The starting design is an antibody Fv, modelled with its heavy chain (HC) against exposed strands of a gammaproteobacterial pyruvate kinase and its light chain (LC) beside a neighbouring loop. Every structure here is computed, and every verdict on binding comes from prediction rather than measurement.

Target sequence: RRDLAFGLELGVDWVALSFVQRPEDIDEARGLIGDKAFLMAKIEKPSAVSAIEAIAERADAILVARGDLGVEVPAESVPGIQKRIVQVCRQLGKPVVVAT

Starting design: VH: DVQLQESGPGLVKPSQSLSLTCTVTGYSITGDAVWNWIRQFPGNKLEWMGYINQFELIIYNPSLKSRISITRDTSKNQFFLQLNSVTTEDTATYYCAIKRGYVDYWGQGTLVTVSA VL: DIVLTQSPTIMSVSPGEKVTLTCSASSSVKRRRFYWYQQKPGSSPKVWIYSASNLASGVPARFSGSGSGTSYSLTISSMEAEDAASYFCLQITVLPYTFGGGTKLELK

In silico complex, binder last:
Amino acid sequence: RRDLAFGLELGVDWVALSFVQRPEDIDEARGLIGDKAFLMAKIEKPSAVSAIEAIAERADAILVARGDLGVEVPAESVPGIQKRIVQVCRQLGKPVVVAT
Amino acid sequence: DVQLQESGPGLVKPSQSLSLTCTVTGYSITGDAVWNWIRQFPGNKLEWMGYINQFELIIYNPSLKSRISITRDTSKNQFFLQLNSVTTEDTATYYCAIKRGYVDYWGQGTLVTVSA
Amino acid sequence: DIVLTQSPTIMSVSPGEKVTLTCSASSSVKRRRFYWYQQKPGSSPKVWIYSASNLASGVPARFSGSGSGTSYSLTISSMEAEDAASYFCLQITVLPYTFGGGTKLELK
């Protein structure tokens, strides 16, 4: 929180929220950020994948953290998860980044 | 001592692609900032073309989105603009610029003329 | 897209006079996301005022910024020769970022 408040005082354009698990995590972060920055949700936890539609709806952009996902789920399932997330973001008109 | 320098061809023929490089010194391209391309037309109108952020999220001006590509090379501390299918209306001074919070750093600009 | 309109395109002002430059937006813009830039011939634009009212480093105290919503102003309390330049407003509230068309401020 202190680091986030300091970044917002400096006027950063984007903040990334790590360890997103539920849509409510986005709502809480939005309450702290308000209109001071755009919010990117990092998808690195299995629970976030399950709730991806609601998470993407609330965030300004999505980052698919393939490396961190590969630690959390079997490596062979990551490409399918990535494809679904990209499809959801396309349907919602939300930017998406895939990171390794 | 953040400095930006645009480089690339000053003359491009219609229907070809415009390619520019921004070389950054004094700040890492992976830092907390947005890395912009902005152009200024004859007559001084400014147009934001797009940026790449520290997470490699790329945002384009919708007016350009079918023709524009922005990329970066972190090993060289450079980011790039490609604008395809140019016309004489793309003649402008092209700037790269960093927005780091409320602080801006701009290159000196490079004139690109699109002419047959 | 938020359209920023600056009028007039050219303004001539005598030394010592108060100057007010205006920028109007087609829809509401957040003060924190509103900027003024100064550009002199042969140079790139420089941030002059950020967050609607905060002067950038090195900007003389005779400058001020005000406004909210769809109406913003830059004021020079007493015009000096070095203030002759083009001034642009910028909004970053929504993407795409958009600049105003600029006002060229000339010394009369």

Numbering runs sequentially along each chain, without an antibody numbering scheme. In CDR-H2, HC F55 and L57 lie on a greasy patch formed by target W14, A16, M40 and V97. HC Y51 hydrogen-bonds to target W14, and HC K99 forms a salt bridge with target D13. Across the interface, LC K30, R32 and R33 meet the target loop carrying D35 and K36.

Each mutant is built from, and compared with, the best design so far, called the parent.

## Mutant 1

Is HC L57I with LC K30Y a predicted improvement or a regression? A regression, and the parent stays.

HC L57 reaches target W14, M40, A61, P95 and V97, while LC K30 rests against target D35. The mutant has no reliable placement on the target. Isoleucine branches closer to the backbone than leucine and may fit this patch less well, though the lost lysine could also matter.

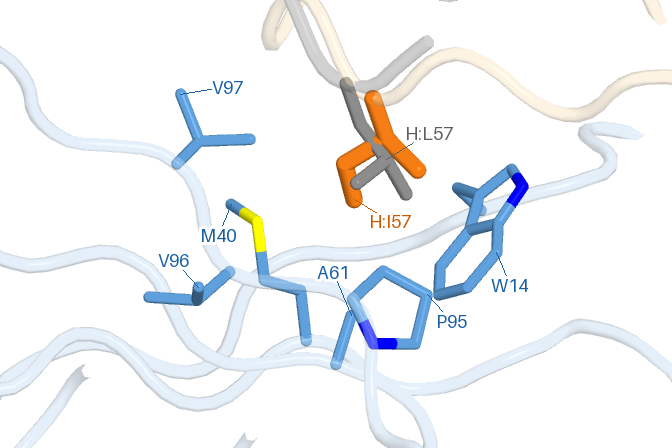
HC L57I beside target W14, M40 and V97, with the old side chain gray, the new one orange and target residues blue. The close-ups each come from a single predicted structure, whose polar contacts are dashed; only those that persist from model to model count as bonds in the text.

## Mutant 2

Do HC E56H, L57Y and G101F weaken predicted binding? Yes, greatly, so they are dropped.

In the parent, HC E56 grazes target V97, L57 sits on the hydrophobic patch, and G101 skims the target's L10–V12 loop. Rings at all three positions may be too bulky, but no dependable complex emerges to show which interferes.

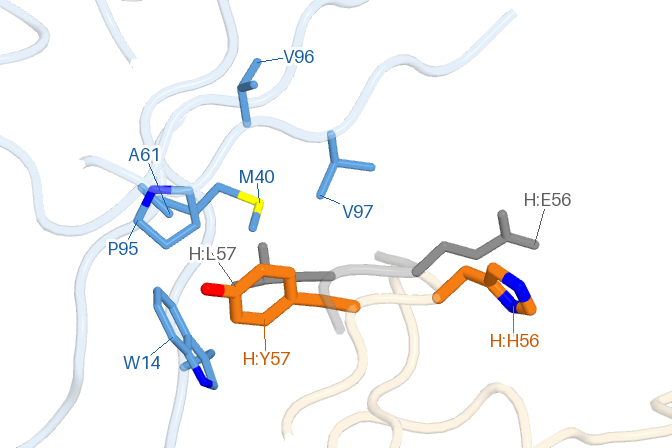
HC L57Y and E56H near target W14, M40, P95 and V97.

## Mutant 3

Are HC V34E and I59F bad news for predicted binding? Yes, very bad, and neither is kept.

HC V34 lies against target D13, so glutamate would put one acid beside another. Phenylalanine also enlarges the side chain resting on target P95. Either could explain why the model cannot settle on a binding position.

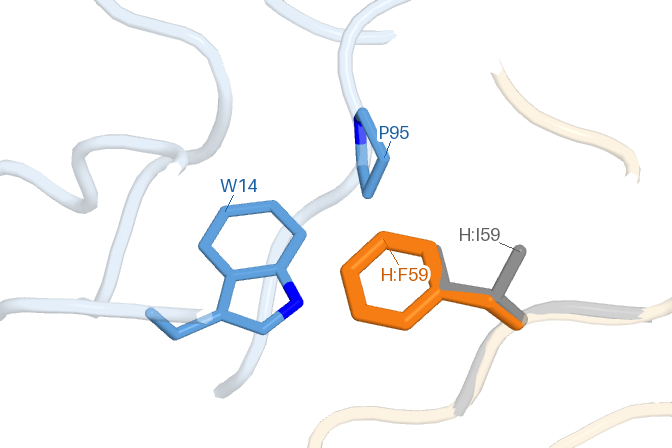
HC I59F, overlaid on the parent's pose, with target W14 and P95.

## Mutant 4

Do HC L57G, HC Y102F and LC L95Y move the prediction forward or back? A long way back, leaving the parent in place.

Glycine removes the whole leucine side chain from the target's hydrophobic patch, a plausible cost. The other edits alter residues touching target L10 and G11 (HC Y102) and F38 (LC L95). The resulting complex is too uncertain to separate their effects.

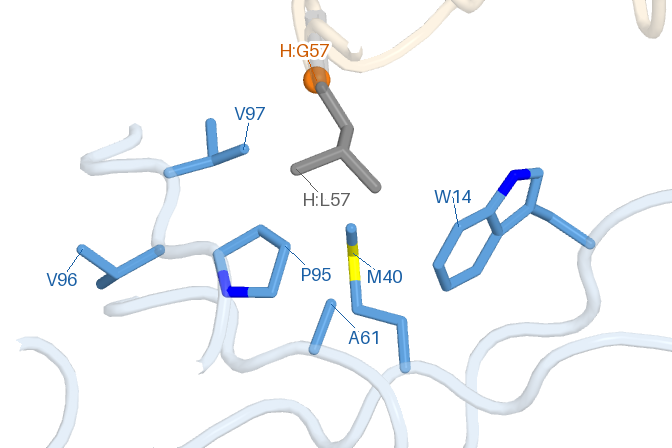
HC L57G, overlaid on the parent's pose, with target W14, M40, P95 and V97.

## Mutant 5

Do HC N53Y, HC D104E and LC R32D make a weaker predicted binder? No, a stronger one, which becomes the parent.

HC Y53 offers target W14 an aromatic ring in place of a small amide. LC R32 sat close to target K36, positive against positive, and aspartate removes that pairing while only brushing the lysine. HC 104 has no steady contact either way.

Nearby, LC Y97 gains a hydrogen bond to target D13, HC D32 meets target V12, and HC F55 trades target A16 for L63. HC L57 loses target P95, and HC Y102 loses target G11. Better packing and less repulsion are both plausible contributors.

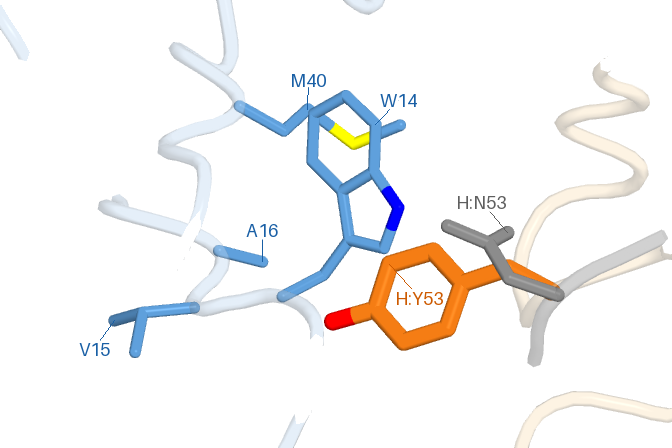
HC N53Y with target W14, V15, A16 and M40.

## Mutant 6

Do HC I29V, HC E56N and LC Y97S spell trouble for predicted binding? Yes, it falls, and the parent stands.

Serine gives up LC Y97's hydrogen bond to target D13 and its contact with target F38, the likeliest cost. HC 29 stays off the target and HC 56 still grazes target V97, although HC D32 slips away from target V12.

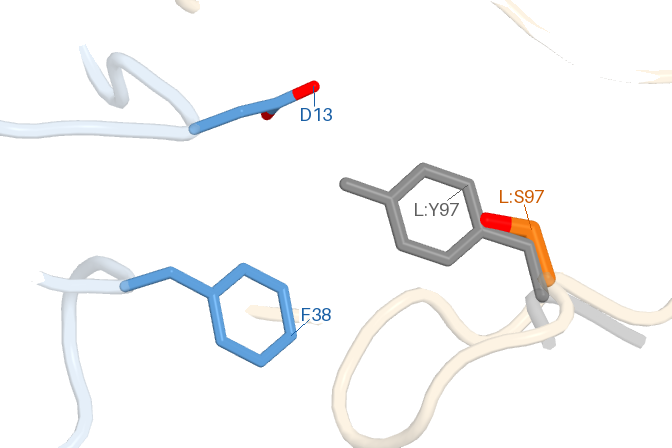
LC Y97S with target D13 and F38.

## Mutant 7

Are HC D32S, HC G101V and LC I92V a predicted gain or loss? A large loss, so all are discarded.

In the parent, HC D32 touches target V12, and LC I92 lightly meets target D13 and F38. HC G101 runs along target L10 to D13, where a branched valine may not fit. That remains a guess, since the mutant finds no convincing position.

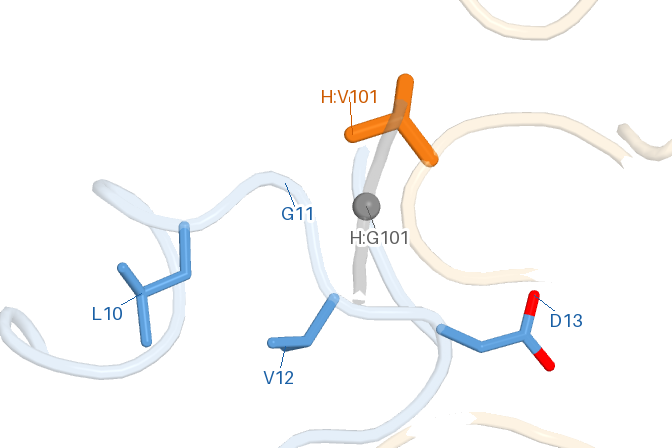
HC G101V beside target L10, G11, V12 and D13.

## Mutant 8

Do HC R100K and LC D32G reduce predicted binding? Yes, and the parent is retained.

Lysine keeps the charge of HC R100 but loses its contact with target L10. Glycine ends LC D32's light touch on target K36, and HC D32 again leaves target V12. Several small losses may add up.

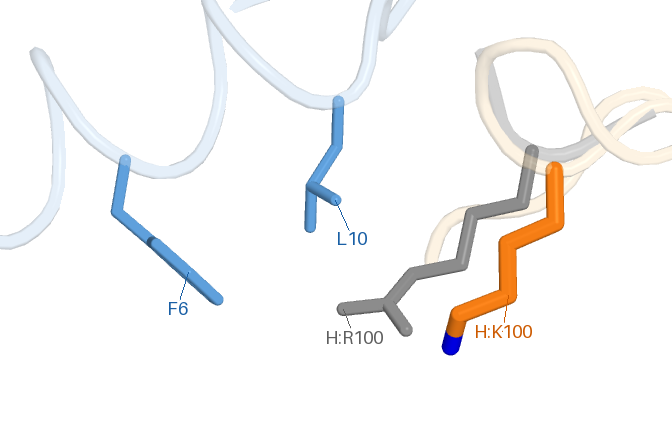
HC R100K with target F6 and L10.

## Mutant 9

Are HC Q54R, HC F55Y and LC A56V unwelcome in the prediction? No, they are about neutral, and the parent stays.

HC Y55 keeps the ring against target M40 and L63 and adds a hydrogen bond to target K42. HC R54 loses a faint contact with target A16, and LC 56 remains off the interface. The extra hydrogen bond brings no evident net gain.

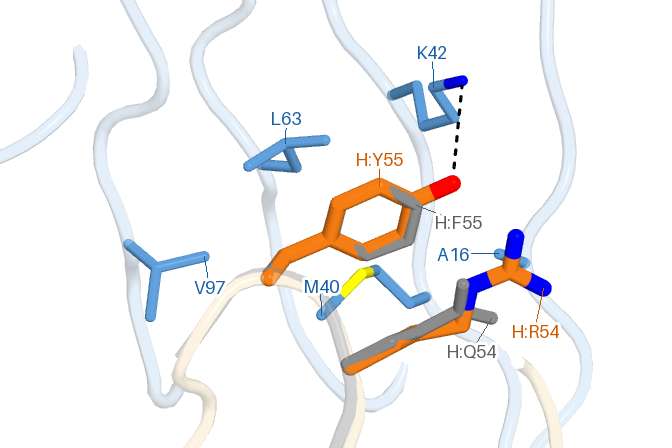
HC F55Y and Q54R with target A16, M40, K42 and L63.

## Mutant 10

Do HC F55Y, HC E56N and LC A56V predict better or worse binding? Neither; they perform on par and are not adopted.

HC Y55 again covers target M40 and L63, this time without the bond to K42. HC N56 grazes target V97 as glutamate did, LC V56 makes no steady contact, and HC D32 loses target V12. Both aromatic rings seem acceptable at HC 55.

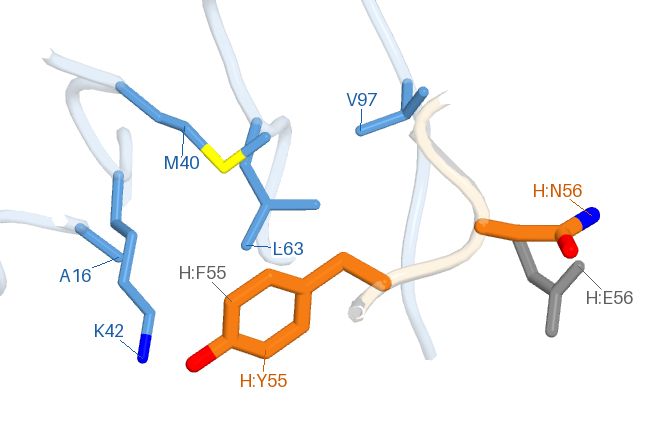
HC F55Y and E56N with target M40, K42, L63 and V97.

## Mutant 11

Do HC V34T, HC F55Y and LC P96S weaken the modelled interaction? No, they strengthen it, and this is the new parent.

HC T34 sits more lightly by target D13 than valine did and brushes W14. HC Y55 adds target A16 to its contacts, while LC 96 stays off the target. The backbone of HC G101 gains a hydrogen bond to target D13.

There are apparent costs: LC D32 now lies against the like-charged target D35, HC Y102 loses a backbone bond to target L10, and HC Y51 and K99 lose some packing. Because mutants with F55Y were neutral earlier, the other edits or the combination probably matter.

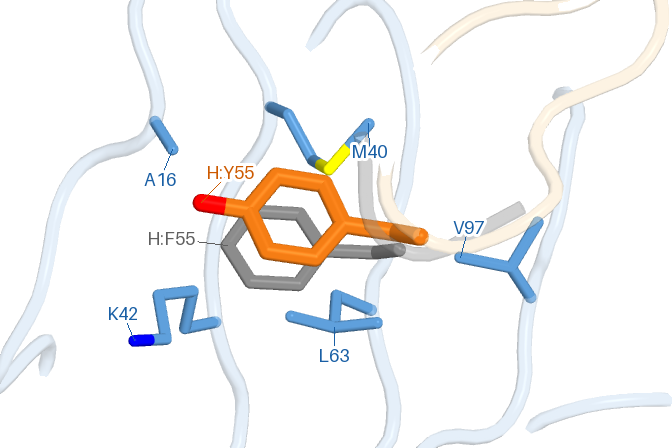
HC F55Y with target A16, M40, K42 and L63.

## Mutant 12

Is restoring the original residues with HC Y55F and LC D32R bad news for predicted binding? Yes, and both reversions are dropped.

Phenylalanine keeps the contacts with target A16, M40 and L63. Arginine removes the acid pairing with target D35 but returns a positive charge to the side of target K36. That may be the cost, though the lost hydroxyl cannot be ruled out.

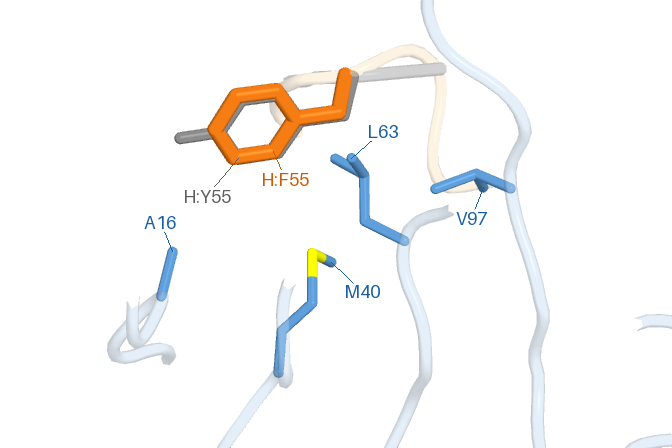
HC Y55F with target A16, M40, L63 and V97.

## Mutant 13

Are HC Y51D, Y55Q and G101A a predicted step up or down? A large step down, so the parent remains.

HC D51 loses the hydrogen bond to target W14, and Q55 leaves the hydrophobic patch. HC A101 forfeits glycine's backbone bonds to target G11 and D13, while L57 loses target M40. New contacts from HC T34 and K99 to target D13 apparently cannot compensate.

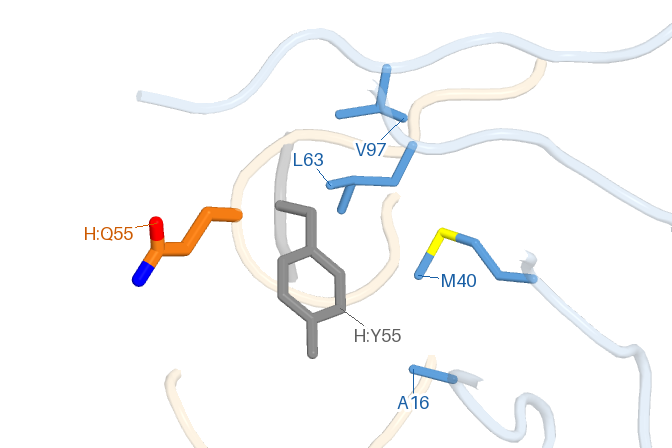
HC Y55Q with target A16, M40, L63 and V97.

## Mutant 14

Do HC L57I, HC R100K and LC L95I lower predicted affinity? Yes, sharply, and none is carried forward.

HC I57 retains target M40 and V97 but misses W14, and LC I95 loses target P95. HC 100 only skims the target either way. The acid pairing of LC D32 with target D35 disappears, to no net benefit. Both lost hydrophobic contacts suggest that leucine's shape matters.

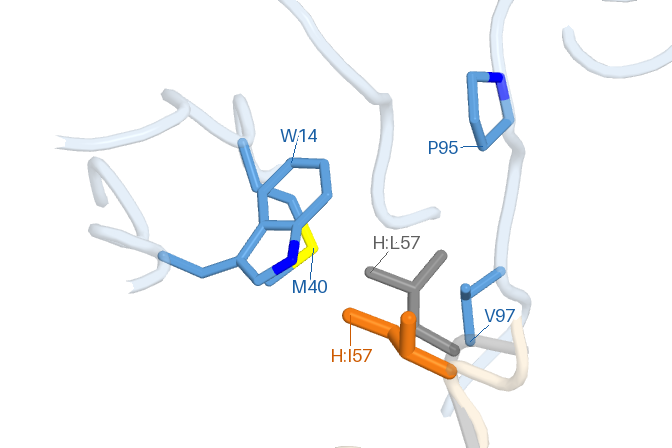
HC L57I with target W14, M40, P95 and V97.

## Mutant 15

Are HC Y55R, HC L57M and LC R33Q harmful in the model? Yes, severely, and the parent holds.

HC R55 abandons target A16, M40 and L63, and HC M57 also loses M40. LC Q33 keeps a hydrogen bond to the backbone of target D35 but leaves F38. Gains include a salt bridge from LC K30 to target D35 and a bond from HC Y53 to the backbone of target W14. These seem a poor substitute for hydrophobic cover.

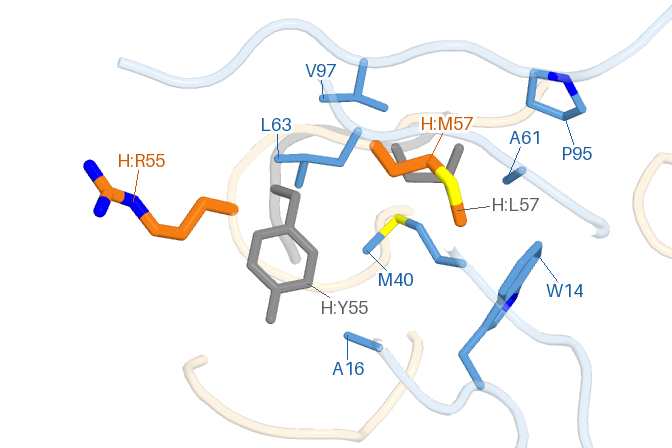
HC L57M and Y55R with target W14, A16, M40, L63 and V97.

## Mutant 16

Do HC Y55T, I59Y and G101S improve or worsen the prediction? They worsen it greatly and are set aside.

The edits shrink the side chain over target M40 and L63, enlarge the one on target P95, and add one where the HC backbone bonds to target G11 and D13. With no trustworthy complex, the blame cannot be divided.

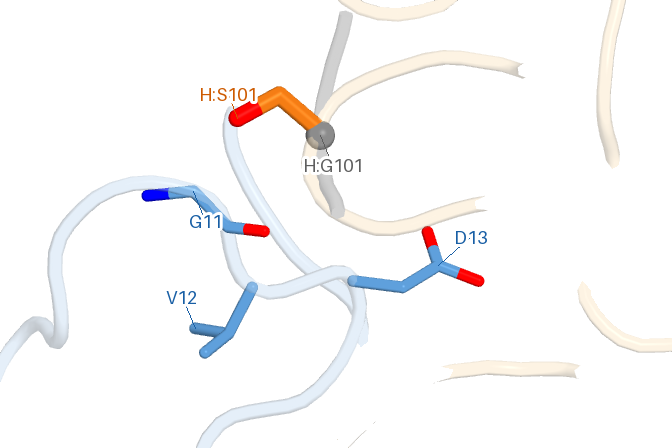
HC G101S beside target G11, V12 and D13.

## Mutant 17

Do HC W35F and LC Y97S give a weaker predicted binder? No, a stronger one, which takes over as parent.

Neither position has a steady target contact before or after, and HC Y55 loses target A16, so the contacts do not explain the gain. LC Y97S was part of a setback in mutant 6, but there the tyrosine was bonded to target D13. Here it has no such bond to lose.

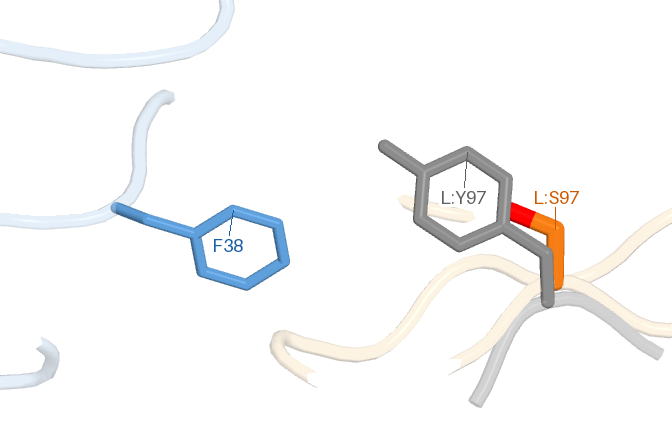
LC Y97S with target F38.

## Mutant 18

Are HC I29V, Q54R and E56N bad news for predicted binding? No, neither good nor bad, and the parent is kept.

HC 29 and 54 remain clear of the target, and HC 56 still grazes target V97. HC Y55 regains target A16 without an evident benefit. These peripheral positions seem tolerant of such changes.

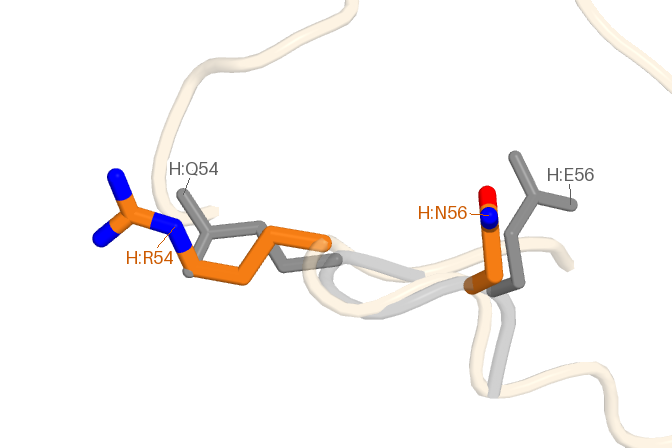
HC E56N and Q54R, with no target residue close enough to be drawn.

## The overall picture

The best design is mutant 17, carrying HC V34T, W35F, N53Y, F55Y and D104E with LC R32D, P96S and Y97S. It is predicted to bind far better than the start, with moderate confidence in the modelled interface.

Final design: VH: DVQLQESGPGLVKPSQSLSLTCTVTGYSITGDATFNWIRQFPGNKLEWMGYIYQYELIIYNPSLKSRISITRDTSKNQFFLQLNSVTTEDTATYYCAIKRGYVEYWGQGTLVTVSA VL: DIVLTQSPTIMSVSPGEKVTLTCSASSSVKRDRFYWYQQKPGSSPKVWIYSASNLASGVPARFSGSGSGTSYSLTISSMEAEDAASYFCLQITVLSSTFGGGTKLELK

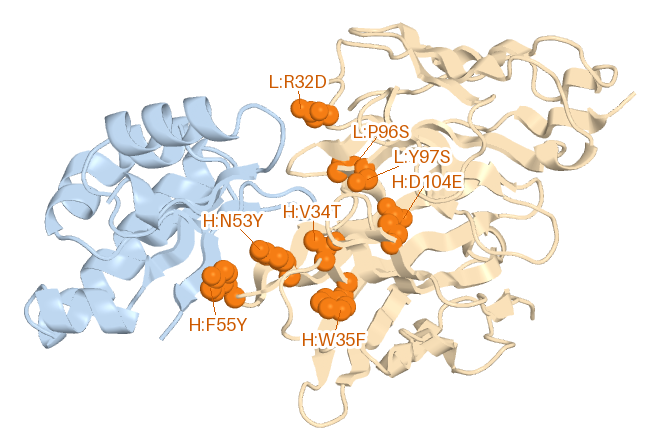
The final complex, with the target pale blue, the binder pale orange and side chains that differ from the start as orange spheres.

Every mutant combines edits, so preferences at single positions are inferences. The predictions favor hydrophobic cover of the target's strands: an aromatic ring at HC 55 over target M40 and L63, leucine at HC 57 against target W14 and V97, and isoleucine at HC 59 on target P95. Tyrosines at HC 51 and 53 engage target W14, while LC I92, V94 and L95 extend the cover across target F38 and P95.

At the target's loops, the favored design uses glycine at HC 101 for backbone bonds to target G11 and D13, lysine at HC 99 for a salt bridge to D13, and arginine at LC 33 for bonds to the backbone of target D35 and K36. Designs with aspartate at LC 32 fare better than those with arginine or glycine, despite the nearby target D35.

The predictions argue against replacing HC L57 or G101, putting a non-aromatic polar residue at HC 55, or placing a ring at HC 59. They also discourage trading hydrophobic contact for extra polar bonds.